The target is an AMP-binding protein from Chitinophaga sp. GbtcB8.

Target sequence: MLTYRQLDEHANRLAHYLQTKYSVGNGVLVGIFQERSEWQVISILGIMKAGAAYVPVDPAYPQERIRYILSDSDLRVLLDEAALSQFREELADYPVTALPRTLQPD

Starting nanobody (numbered sequentially, as is the target): EVQLQASGGGLVQAGGSLRLSCAASRSIPSIIEEGWYRQAPGKQRELVASIDILNDTNYPDSVKGRFAISRDNAENTVYLQMNSLKPEDTAVYYCNTVVLGRKQFWGQGTQVTVSS

Here is the predicted structure of the unmutated complex.
């Protein structure tokens, strides 16, 4: 059972992971291919905190629908169990704080 | 960088069996398909087995019923069980992993030689 604070902290860390590993940010789509769990909630929140949008790819969908989403969507990455496992192994490497606001390059 | 290591090839008599393994150096996020290909001298590389994200398998008629692909996600390994081998199956076998966004990883080839 996770508290609201724990969810927020994990989601902040996941946002950093997405930015660092996949350059996720504004205008990017991230798929979620997971069984229902608190990690699905963390994934949704983390994607939003990274400034991106999520696309549900529920394993319970009909297979044709899953194939269509994967073939037709311009997803940067699919957050599946392998991605979550990698993130959890590297969890301490990511800050619990929200992503900094980056306004302008030089 | 992820590397794929293919192994399990060798010399076997016709009618025999071999099991090929393809181990990834670490888990690979966003896999949409994994497969085995083969190439005999002077021929084009051809698919012999694939398994997708939804566990659908595909085999050409030349191997259907004799070859079976499977995977073990906990070990980051994909297998090819080859039964009832024929001299025509002699080739270098390669494993392949396709990741979302068209990125692919290929293993080194492993030689399979089937003698009469």
């Amino acid at each position: 059972m996770l508290t609201y604070r724990q969810l927020d902290e994990h989601a902040n860390r996941l946002a950093h992971y997405l930015q660092t590993k996949y350059s996720v940010g504004n205008g990017v789509l991230v798929g979620i291919f997971q069984e229902r769990s608190e990690w699905q909630v963390i994934s949704i929140l983390g994607i939003m905190k990274a400034g991106a949008a999520y696309v549900p790819v529920d394993p319970a969908y009909p297979q044709e629908r899953i194939r269509y989403i994967l073939s037709d969507s311009d997803l940067r990455v699919l957050l599946d169990e392998a991605a979550l496992s990698q993130f959890r192994e590297e969890l301490a490497d990511y800050p619990v704080t929200a992503l900094p606001r980056t306004l302008q390059p030089d | 960088e992820v590397q794929l290591q293919a192994s399990g090839g060798g010399l076997v008599q016709a009618g025999g069996s071999l099991r090929l393994s393809c181990a990834a150096s670490r888990s690979i996020p966003s896999i949409i398909e994994e497969g085995w290909y083969r190439q005999a001298p002077g021929k084009q590389r051809e698919l012999v087995a694939s398994i997708d994200i939804l566990n659908d398998t595909n085999y050409p008629d030349s191997v259907k019923g004799r070859f079976a692909i499977s995977r073990d996600n906990a070990e980051n390994t994909v297998y090819l069980q080859m039964n009832s081998l024929k001299p025509e199956d002699t080739a270098v076998y390669y494993c392949n992993t396709v990741v979302l966004g068209r990125k692919q990883f290929w293993g080194q080839g492993t030689q399979v030689t089937v003698s009469s």

All structures and binding effects described here are computed predictions rather than measurements.

## Mutant 1

For the binder substitutions Leu54→Gln + Asp56→Tyr + Gly101→Arg, predicted binding improves on the starting design. In CDR2, Leu54 rests against target Gln63, Ile66 and Arg67, whereas Gln54 meets target Phe33 and Ile66 and hydrogen-bonds to the backbone of Pro59 and Tyr61. Tyr56 lies against target Gln63. Both salt bridges to target Arg67 disappear, with binder Asp52 now bonding to Gln63, and binder Ile32 gains target Leu70.

In CDR3, where glycine has no steady contact, Arg101 forms a salt bridge with target Asp74 and bonds to the Leu75 backbone, although it sits near the positive target Arg76. The new backbone bonds may outweigh the lost salt bridges. This mutant becomes the current lead.

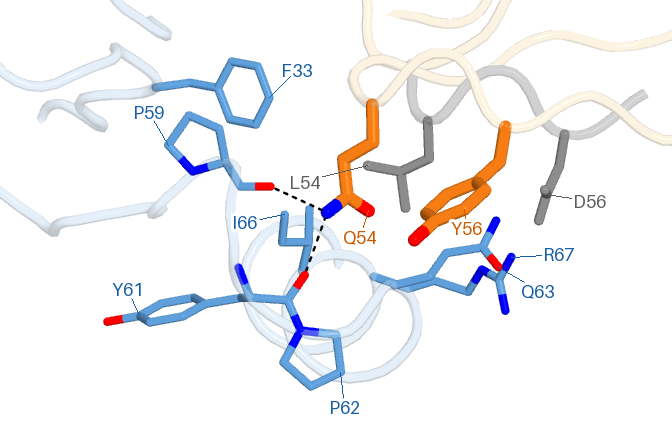
Leu54→Gln + Asp56→Tyr, with old side chains in gray, new ones in orange, and target residues including Pro59, Tyr61, Gln63 and Arg67 in blue. The close-ups each come from a single predicted structure, whose polar contacts are dashed; the text follows the consensus of the predictions, so the two can differ.

## Mutant 2

The predicted effect of Ile31→Thr + Ile53→Met is to strengthen binding. Position 31 in CDR1 only grazes target Asp80 with either side chain. In CDR2, Ile53 reaches only target Phe33, while Met53 also reaches Ile66, Leu70 and Leu78. A longer, unbranched side chain plausibly fits this hydrophobic patch better, although its effect is not isolated. Both substitutions are carried forward.

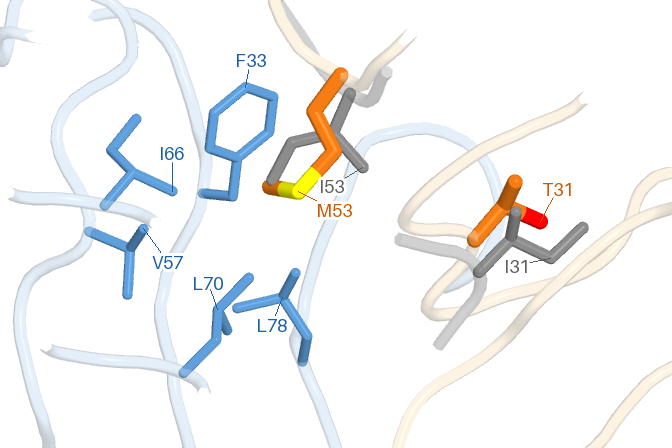
Ile31→Thr + Ile53→Met, with target Phe33, Ile66, Leu70 and Leu78.

## Mutant 3

Compared with the current lead, Leu100→Val + Arg101→Gln is predicted to enhance affinity. In CDR3, Leu100 touches target Leu75, Val77 and Leu78, of which the smaller valine keeps only Val77. Gln101 replaces the salt bridge to target Asp74 with a hydrogen bond, retains the bond to the Leu75 backbone, and lies against Leu75 and Arg76. A neutral amide probably suits a site flanked by opposite charges, since neither repels it. Both substitutions join the current lead.

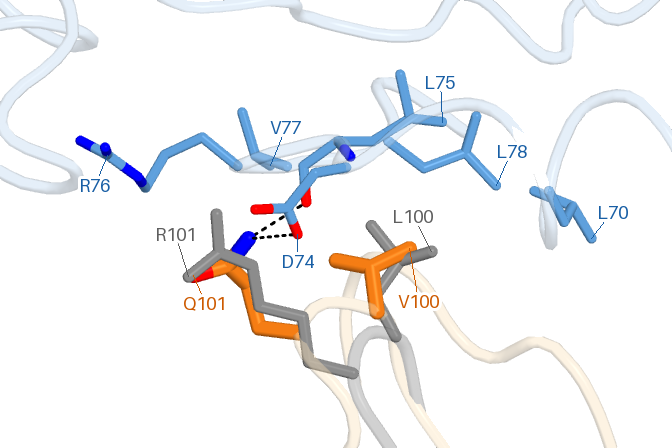
Leu100→Val + Arg101→Gln, with target Asp74 through Leu78.

## Mutant 4

Pro29→Gly + Asp52→Arg appears strongly detrimental to modelled binding and is not kept. Gly29 gives up proline's CDR1 contacts with target Ala83 and Gln86 and may loosen the loop. Arg52 trades the hydrogen bond to target Gln63 for a salt bridge with Glu64, but presses against the like-charged target Arg67. The binder shifts, losing the bonds from Ser30 to target Asp80 and from Gln101 to target Asp74.

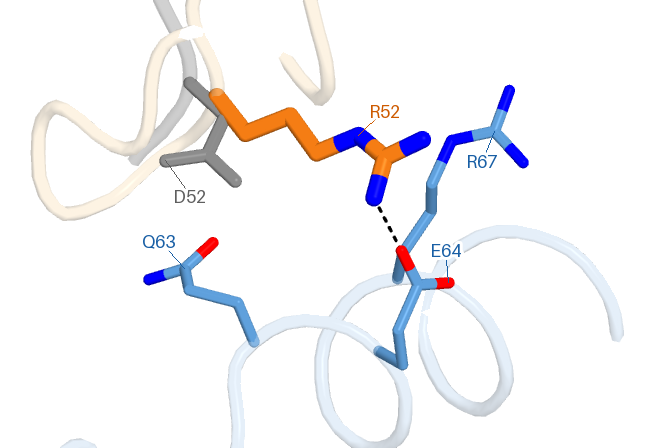
Asp52→Arg, with target Gln63, Glu64 and Arg67.

## Mutant 5

Ser27→Val + Ile28→Asn + Met53→Phe is likely a large setback for predicted binding, and the current lead stands. The CDR1 substitutions remove glancing contacts with target Asp80 and Ala82. Phe53 keeps target Phe33 and Ile66 but exchanges Leu78 for Leu70, which Met53 no longer contacts in the current lead. Binder Ser30 loses its bond to target Asp80, and Gln54 its bond to target Pro59. New salt bridges to target Arg67 and Asp72 apparently cannot compensate.

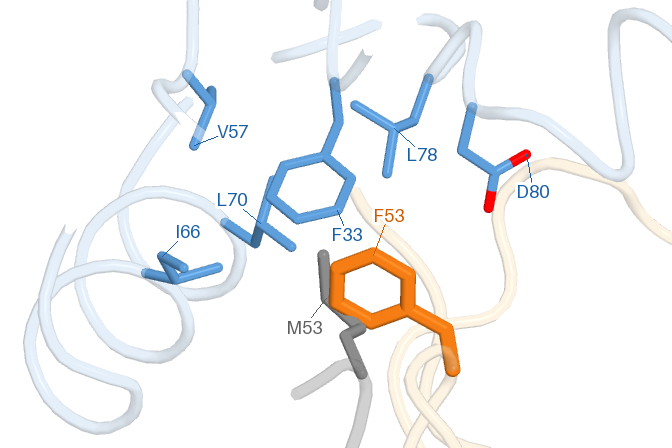
Met53→Phe, with target Phe33, Ile66, Leu70 and Leu78.

## Mutant 6

With Arg26→Asn + Ser27→Trp + Gln54→Val, computed binding is much weaker than for the current lead, which is retained. Asn26 loses a faint contact with target Gln86, while Trp27 spreads over target Ala82, Ala83 and Gln86, and binder Pro29 moves from target Ala83 to Tyr22. Val54 touches target Phe33 and Gln63, but its side chain cannot hydrogen-bond to the Pro59 and Tyr61 backbone. Added nonpolar contact seems a poor exchange for those bonds.

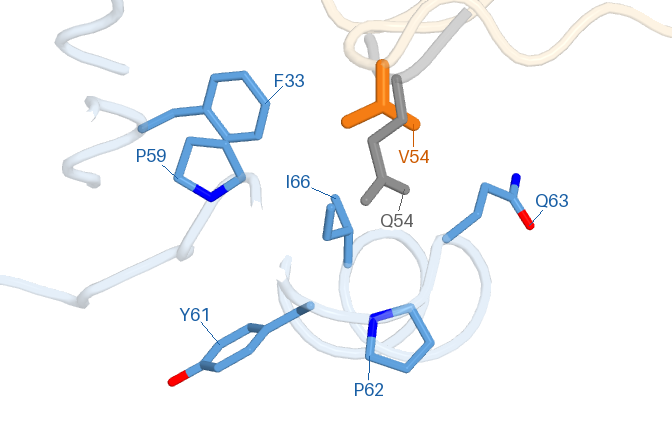
Gln54→Val, with target Phe33, Pro59, Tyr61 and Gln63.

## Mutant 7

The expected effect of Arg26→Trp + Val100→Asn is to weaken binding greatly, and the pair is dropped. In the current lead, Arg26 skims target Gln86 and Val100 sits against target Val77. Polar asparagine may suit that hydrophobic neighbour poorly, but the mutant cannot be placed reliably on the target, so the cause is unresolved.

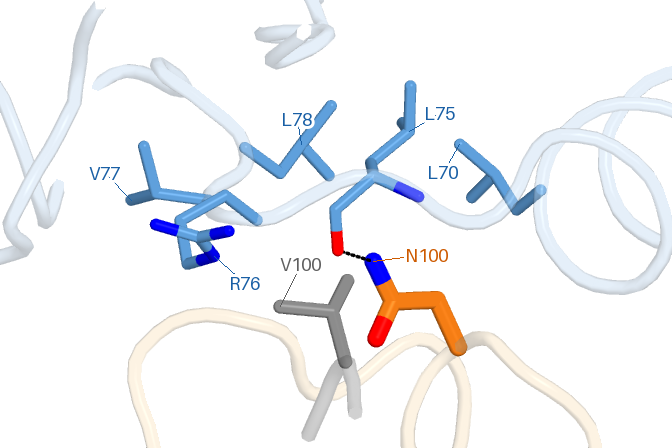
Val100→Asn, with target Leu75, Val77 and Leu78.

## Mutant 8

Relative to the current lead, Ser30→Arg + Val100→Ile is predicted to reduce affinity sharply. Ser30 in CDR1 hydrogen-bonds to the target Leu78 backbone and, through its own backbone, to target Asp80. Arg30 forms a salt bridge with Asp80 but loses both bonds, while Ile100 adds target Leu75 to Val77. The binder shifts, separating Pro29 from target Ala83 and Met53 from target Ile66, perhaps to accommodate the long arginine. Neither substitution is kept.

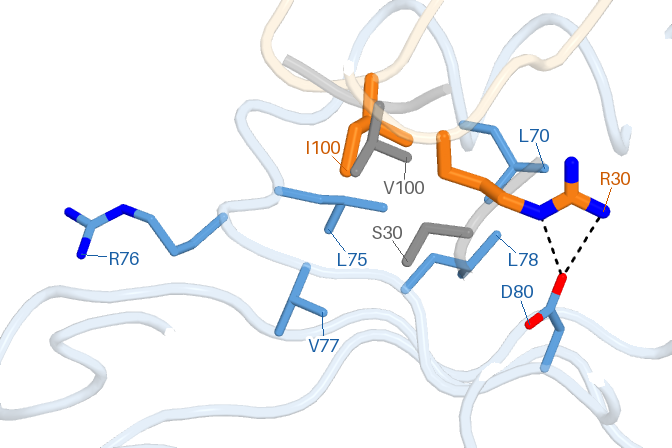
Ser30→Arg + Val100→Ile, with target Leu75, Val77, Leu78 and Asp80.

## Mutant 9

Ser27→Met + Asp52→Asn + Tyr56→Gln appears detrimental to predicted binding and is set aside. Met27 settles against target Ala82 and Gln86, where serine only brushes Ala82. In CDR2, Asn52 loses the hydrogen bond to target Gln63 and Gln56 gains one. Binder Pro29, Ser30 and Met53 lose contacts with target Ala83, Asp80 and Ile66, respectively. The same losses accompany Trp27, suggesting that replacing Ser27 disturbs how CDR1 sits.

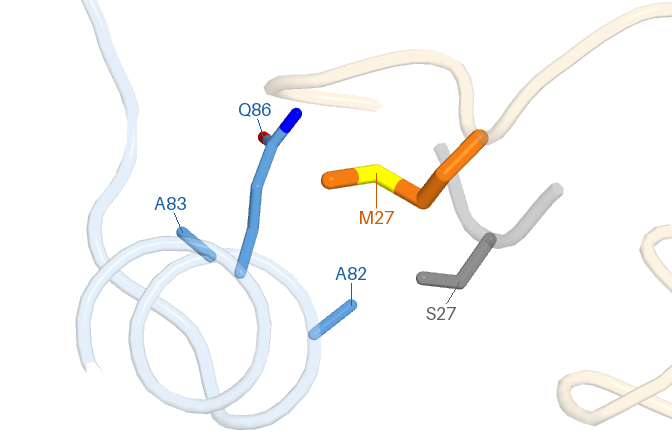
Ser27→Met, with target Ala82, Ala83 and Gln86.

## Mutant 10

Met53→Phe + Tyr56→Asn + Gln101→Glu is predicted to be a major setback and is not adopted. Phe53 keeps all of methionine's partners and adds target Leu70, and Asn56 still touches target Gln63. Glu101 gains a salt bridge with target Arg76 but loses the hydrogen bonds to Asp74 and the Leu75 backbone. This may be the costly change, because a carboxylate cannot donate hydrogen bonds and would repel Asp74.

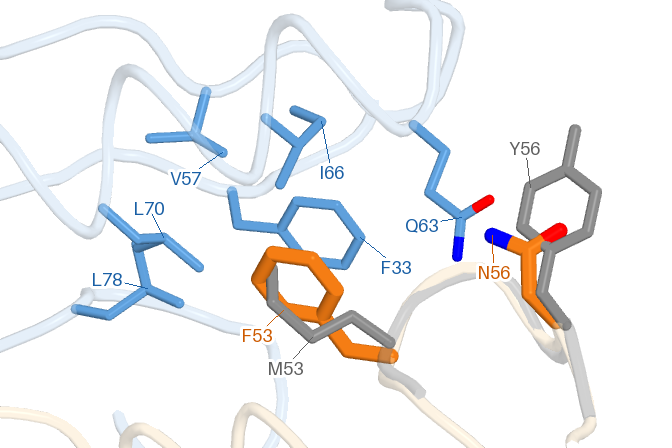
Met53→Phe + Tyr56→Asn, with target Phe33, Gln63, Ile66, Leu70 and Leu78.

## Mutant 11

For Ser27→Leu + Gln101→Phe, modelled binding is greatly weakened, leaving the current lead in place. No dependable arrangement of the complex emerges. Leucine adds bulk near target Ala82, and a phenyl ring cannot reproduce the bonds from Gln101 to target Asp74 and Leu75, so either substitution could contribute.

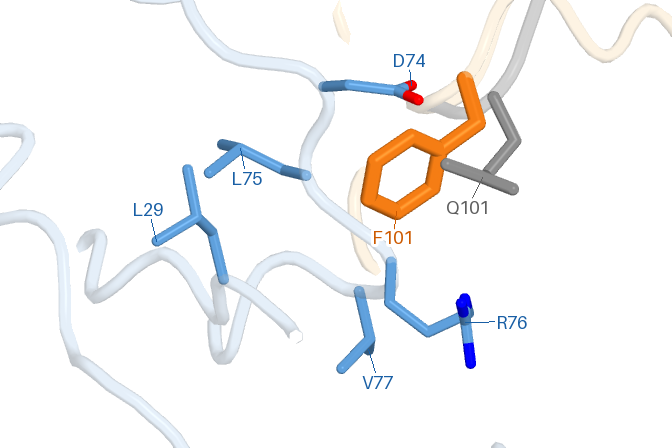
Gln101→Phe overlaid on the current lead's pose, with target Asp74, Leu75 and Arg76.

## Mutant 12

Arg26→Lys + Asp52→Ser is expected to leave binding about as it is. Lys26, like arginine, only skims target Gln86. Ser52 gives up the hydrogen bond to target Gln63, while binder Gln54 gains target Phe33 and Met53 loses target Leu78. The bond from position 52 therefore seems dispensable. The current lead is unchanged.

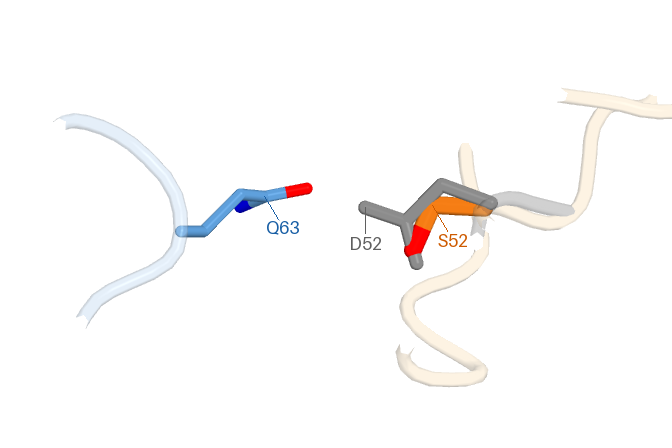
Asp52→Ser, with target Gln63.

## Mutant 13

Against the current lead, Pro29→Thr + Ser30→Ala + Gln54→Asp is predicted to reduce affinity substantially and is discarded. Its placement is too uncertain to assign contacts. The substitutions remove the proline ring beside target Ala83 and Gln86, the hydroxyl beside target Leu78, and the amide that bonds to target Pro59 and Tyr61. Any of these losses could matter.

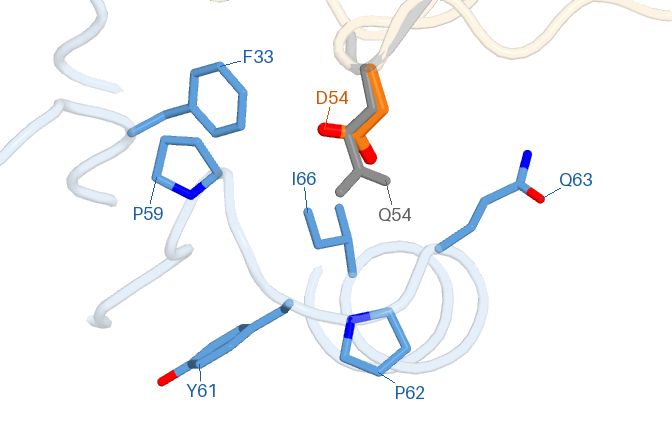
Gln54→Asp overlaid on the current lead's pose, with target Pro59, Tyr61 and Ile66.

## Mutant 14

Ile28→Pro + Pro29→Ile + Arg102→Phe appears highly detrimental to computed binding and is not retained. Pro28 loses light contacts with target Asp80 and Ala82, but Ile29 keeps target Ala83 and Gln86. In CDR3, Phe102 reaches target Leu70 and Ser71, where arginine has no steady partner. However, binder Ser30, Val100 and Gln101 lose contacts with target Asp80, Val77 and Leu75, respectively. Moving the proline may reshape CDR1, and the new aromatic ring may unsettle CDR3.

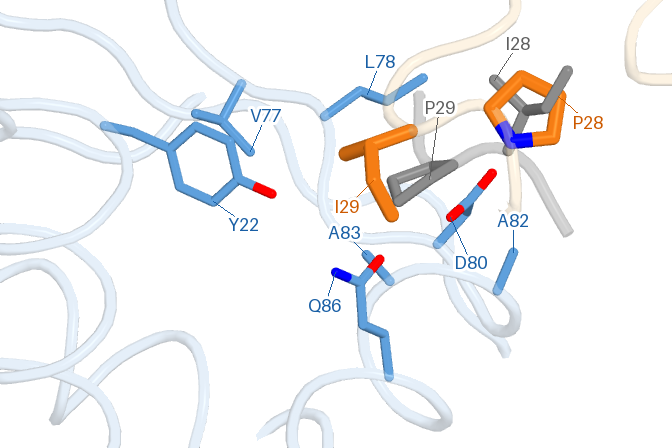
Ile28→Pro + Pro29→Ile, with target Asp80, Ala82, Ala83 and Gln86.

## Mutant 15

Ser30→Asn + Val100→Leu is likely a severe setback for predicted affinity, so the current lead stays. Asn30 still bonds to the target Leu78 backbone, but leans on target Val77 and loses the Asp80 bond. Leu100 adds target Leu75, while binder Gln101 ceases to rest on Leu75 and Arg76, and Met53 leaves target Ile66. Since earlier leads accommodate Leu100, the difficulty may lie in Asn30 or in two larger side chains crowding target Val77.

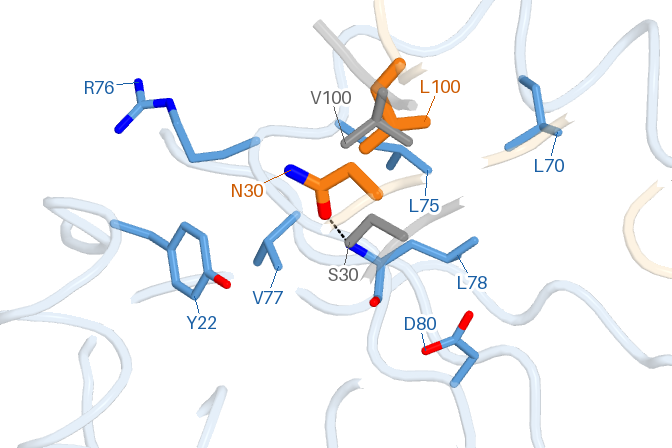
Ser30→Asn + Val100→Leu, with target Leu75, Val77, Leu78 and Asp80.

## Mutant 16

With Pro29→Arg + Tyr56→Pro + Arg102→Tyr, predicted binding falls far below that of the current lead, and none is kept. No trustworthy pose is available to explain the loss. Removing the proline beside target Ala83 and introducing one where Tyr56 meets target Gln63 could alter both CDR1 and CDR2. Arg102 has no steady contact to lose.

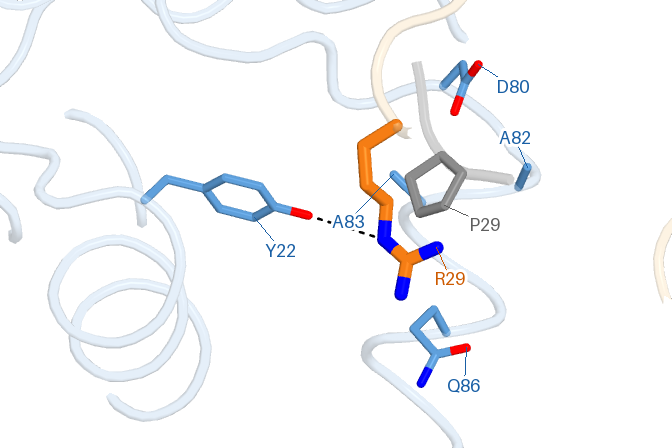
Pro29→Arg, with target Tyr22, Ala83 and Gln86.

## Mutant 17

The computed effect of Met53→Tyr + Gln101→Glu is to weaken binding greatly, and the pair is dropped. Tyr53 contacts target Phe33, Ile66 and Leu70 and bonds to the Arg67 backbone, but loses Leu78, and binder Gln54 loses its bond to target Pro59. Glu101 again trades two hydrogen bonds for a salt bridge with target Arg76. As in mutant 10, glutamate accompanies an aromatic residue at 53, so their effects cannot be separated.

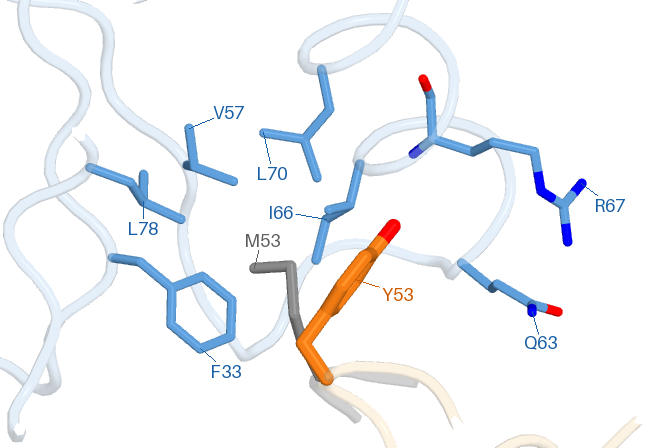
Met53→Tyr, with target Phe33, Ile66, Arg67, Leu70 and Leu78.

## Mutant 18

Compared with the current lead, Ser27→Asp + Ile28→Leu is predicted to reduce affinity steeply and is not adopted. Both CDR1 positions lose their marginal contacts around target Asp80 and Ala82. Binder Arg102 gains a bond to the target Ser71 backbone, but Pro29, Ser30 and Met53 lose target Ala83, Asp80 and Ile66, respectively. The substituted residues' own contacts do not explain so large a loss, which may arise through loop shape.

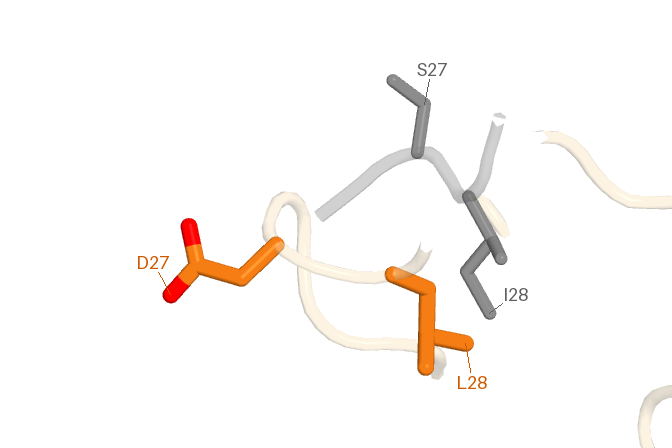
Ser27→Asp + Ile28→Leu, with the old binder overlaid on the new pose and no target residue close enough to draw.

## Final design and target preferences

The best design is mutant 3, which carries Ile31→Thr + Ile53→Met + Leu54→Gln + Asp56→Tyr + Leu100→Val + Gly101→Gln. It is predicted to bind far better than the starting nanobody, with a confidently modelled interface.

Final sequence: EVQLQASGGGLVQAGGSLRLSCAASRSIPSTIEEGWYRQAPGKQRELVASIDMQNYTNYPDSVKGRFAISRDNAENTVYLQMNSLKPEDTAVYYCNTVVVQRKQFWGQGTQVTVSS

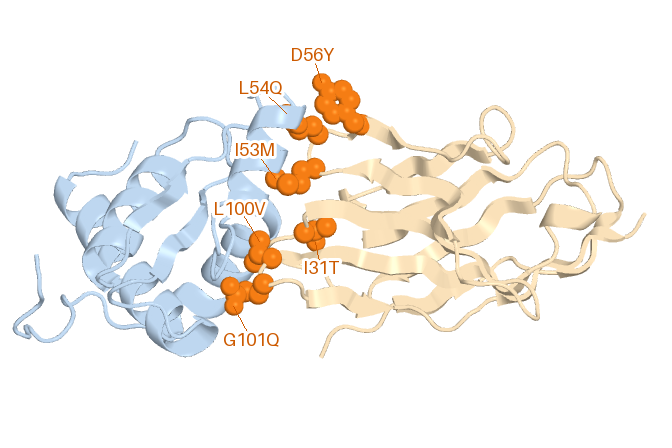
The final complex, with the target in pale blue, the binder in pale orange, and side chains that differ from the start as orange spheres.

The predictions favor a binder that combines hydrophobic contact with hydrogen bonds to the backbone of the target's loops. In CDR2, they favor flexible, nonpolar Met53 against target Phe33, Ile66 and Leu78, the Gln54 amide bonding to target Pro59 and Tyr61, and Tyr56 against target Gln63. In CDR3, they favor compact Val100 on target Val77 and neutral Gln101 bonding to target Asp74 and Leu75. In CDR1, they favor rigid Pro29 against target Ala83 and Gln86, small, polar Ser30 bonding to target Leu78 and Asp80, and hydrophobic Ile32 on target Leu70. Lysine at binder position 26 and serine at 52 are tolerated together.

Because every mutant combines substitutions, the cautions for single positions are inferences. On the binder, the predictions disfavor replacing residues 27–30, an aromatic ring at 53, loss of the amide at 54, arginine at 52, asparagine at 100, and glutamate or phenylalanine at 101. Extra salt bridges or bulk repeatedly fail to improve predicted binding when the hydrogen bonds of Ser30, Gln54 or Gln101 are lost in exchange.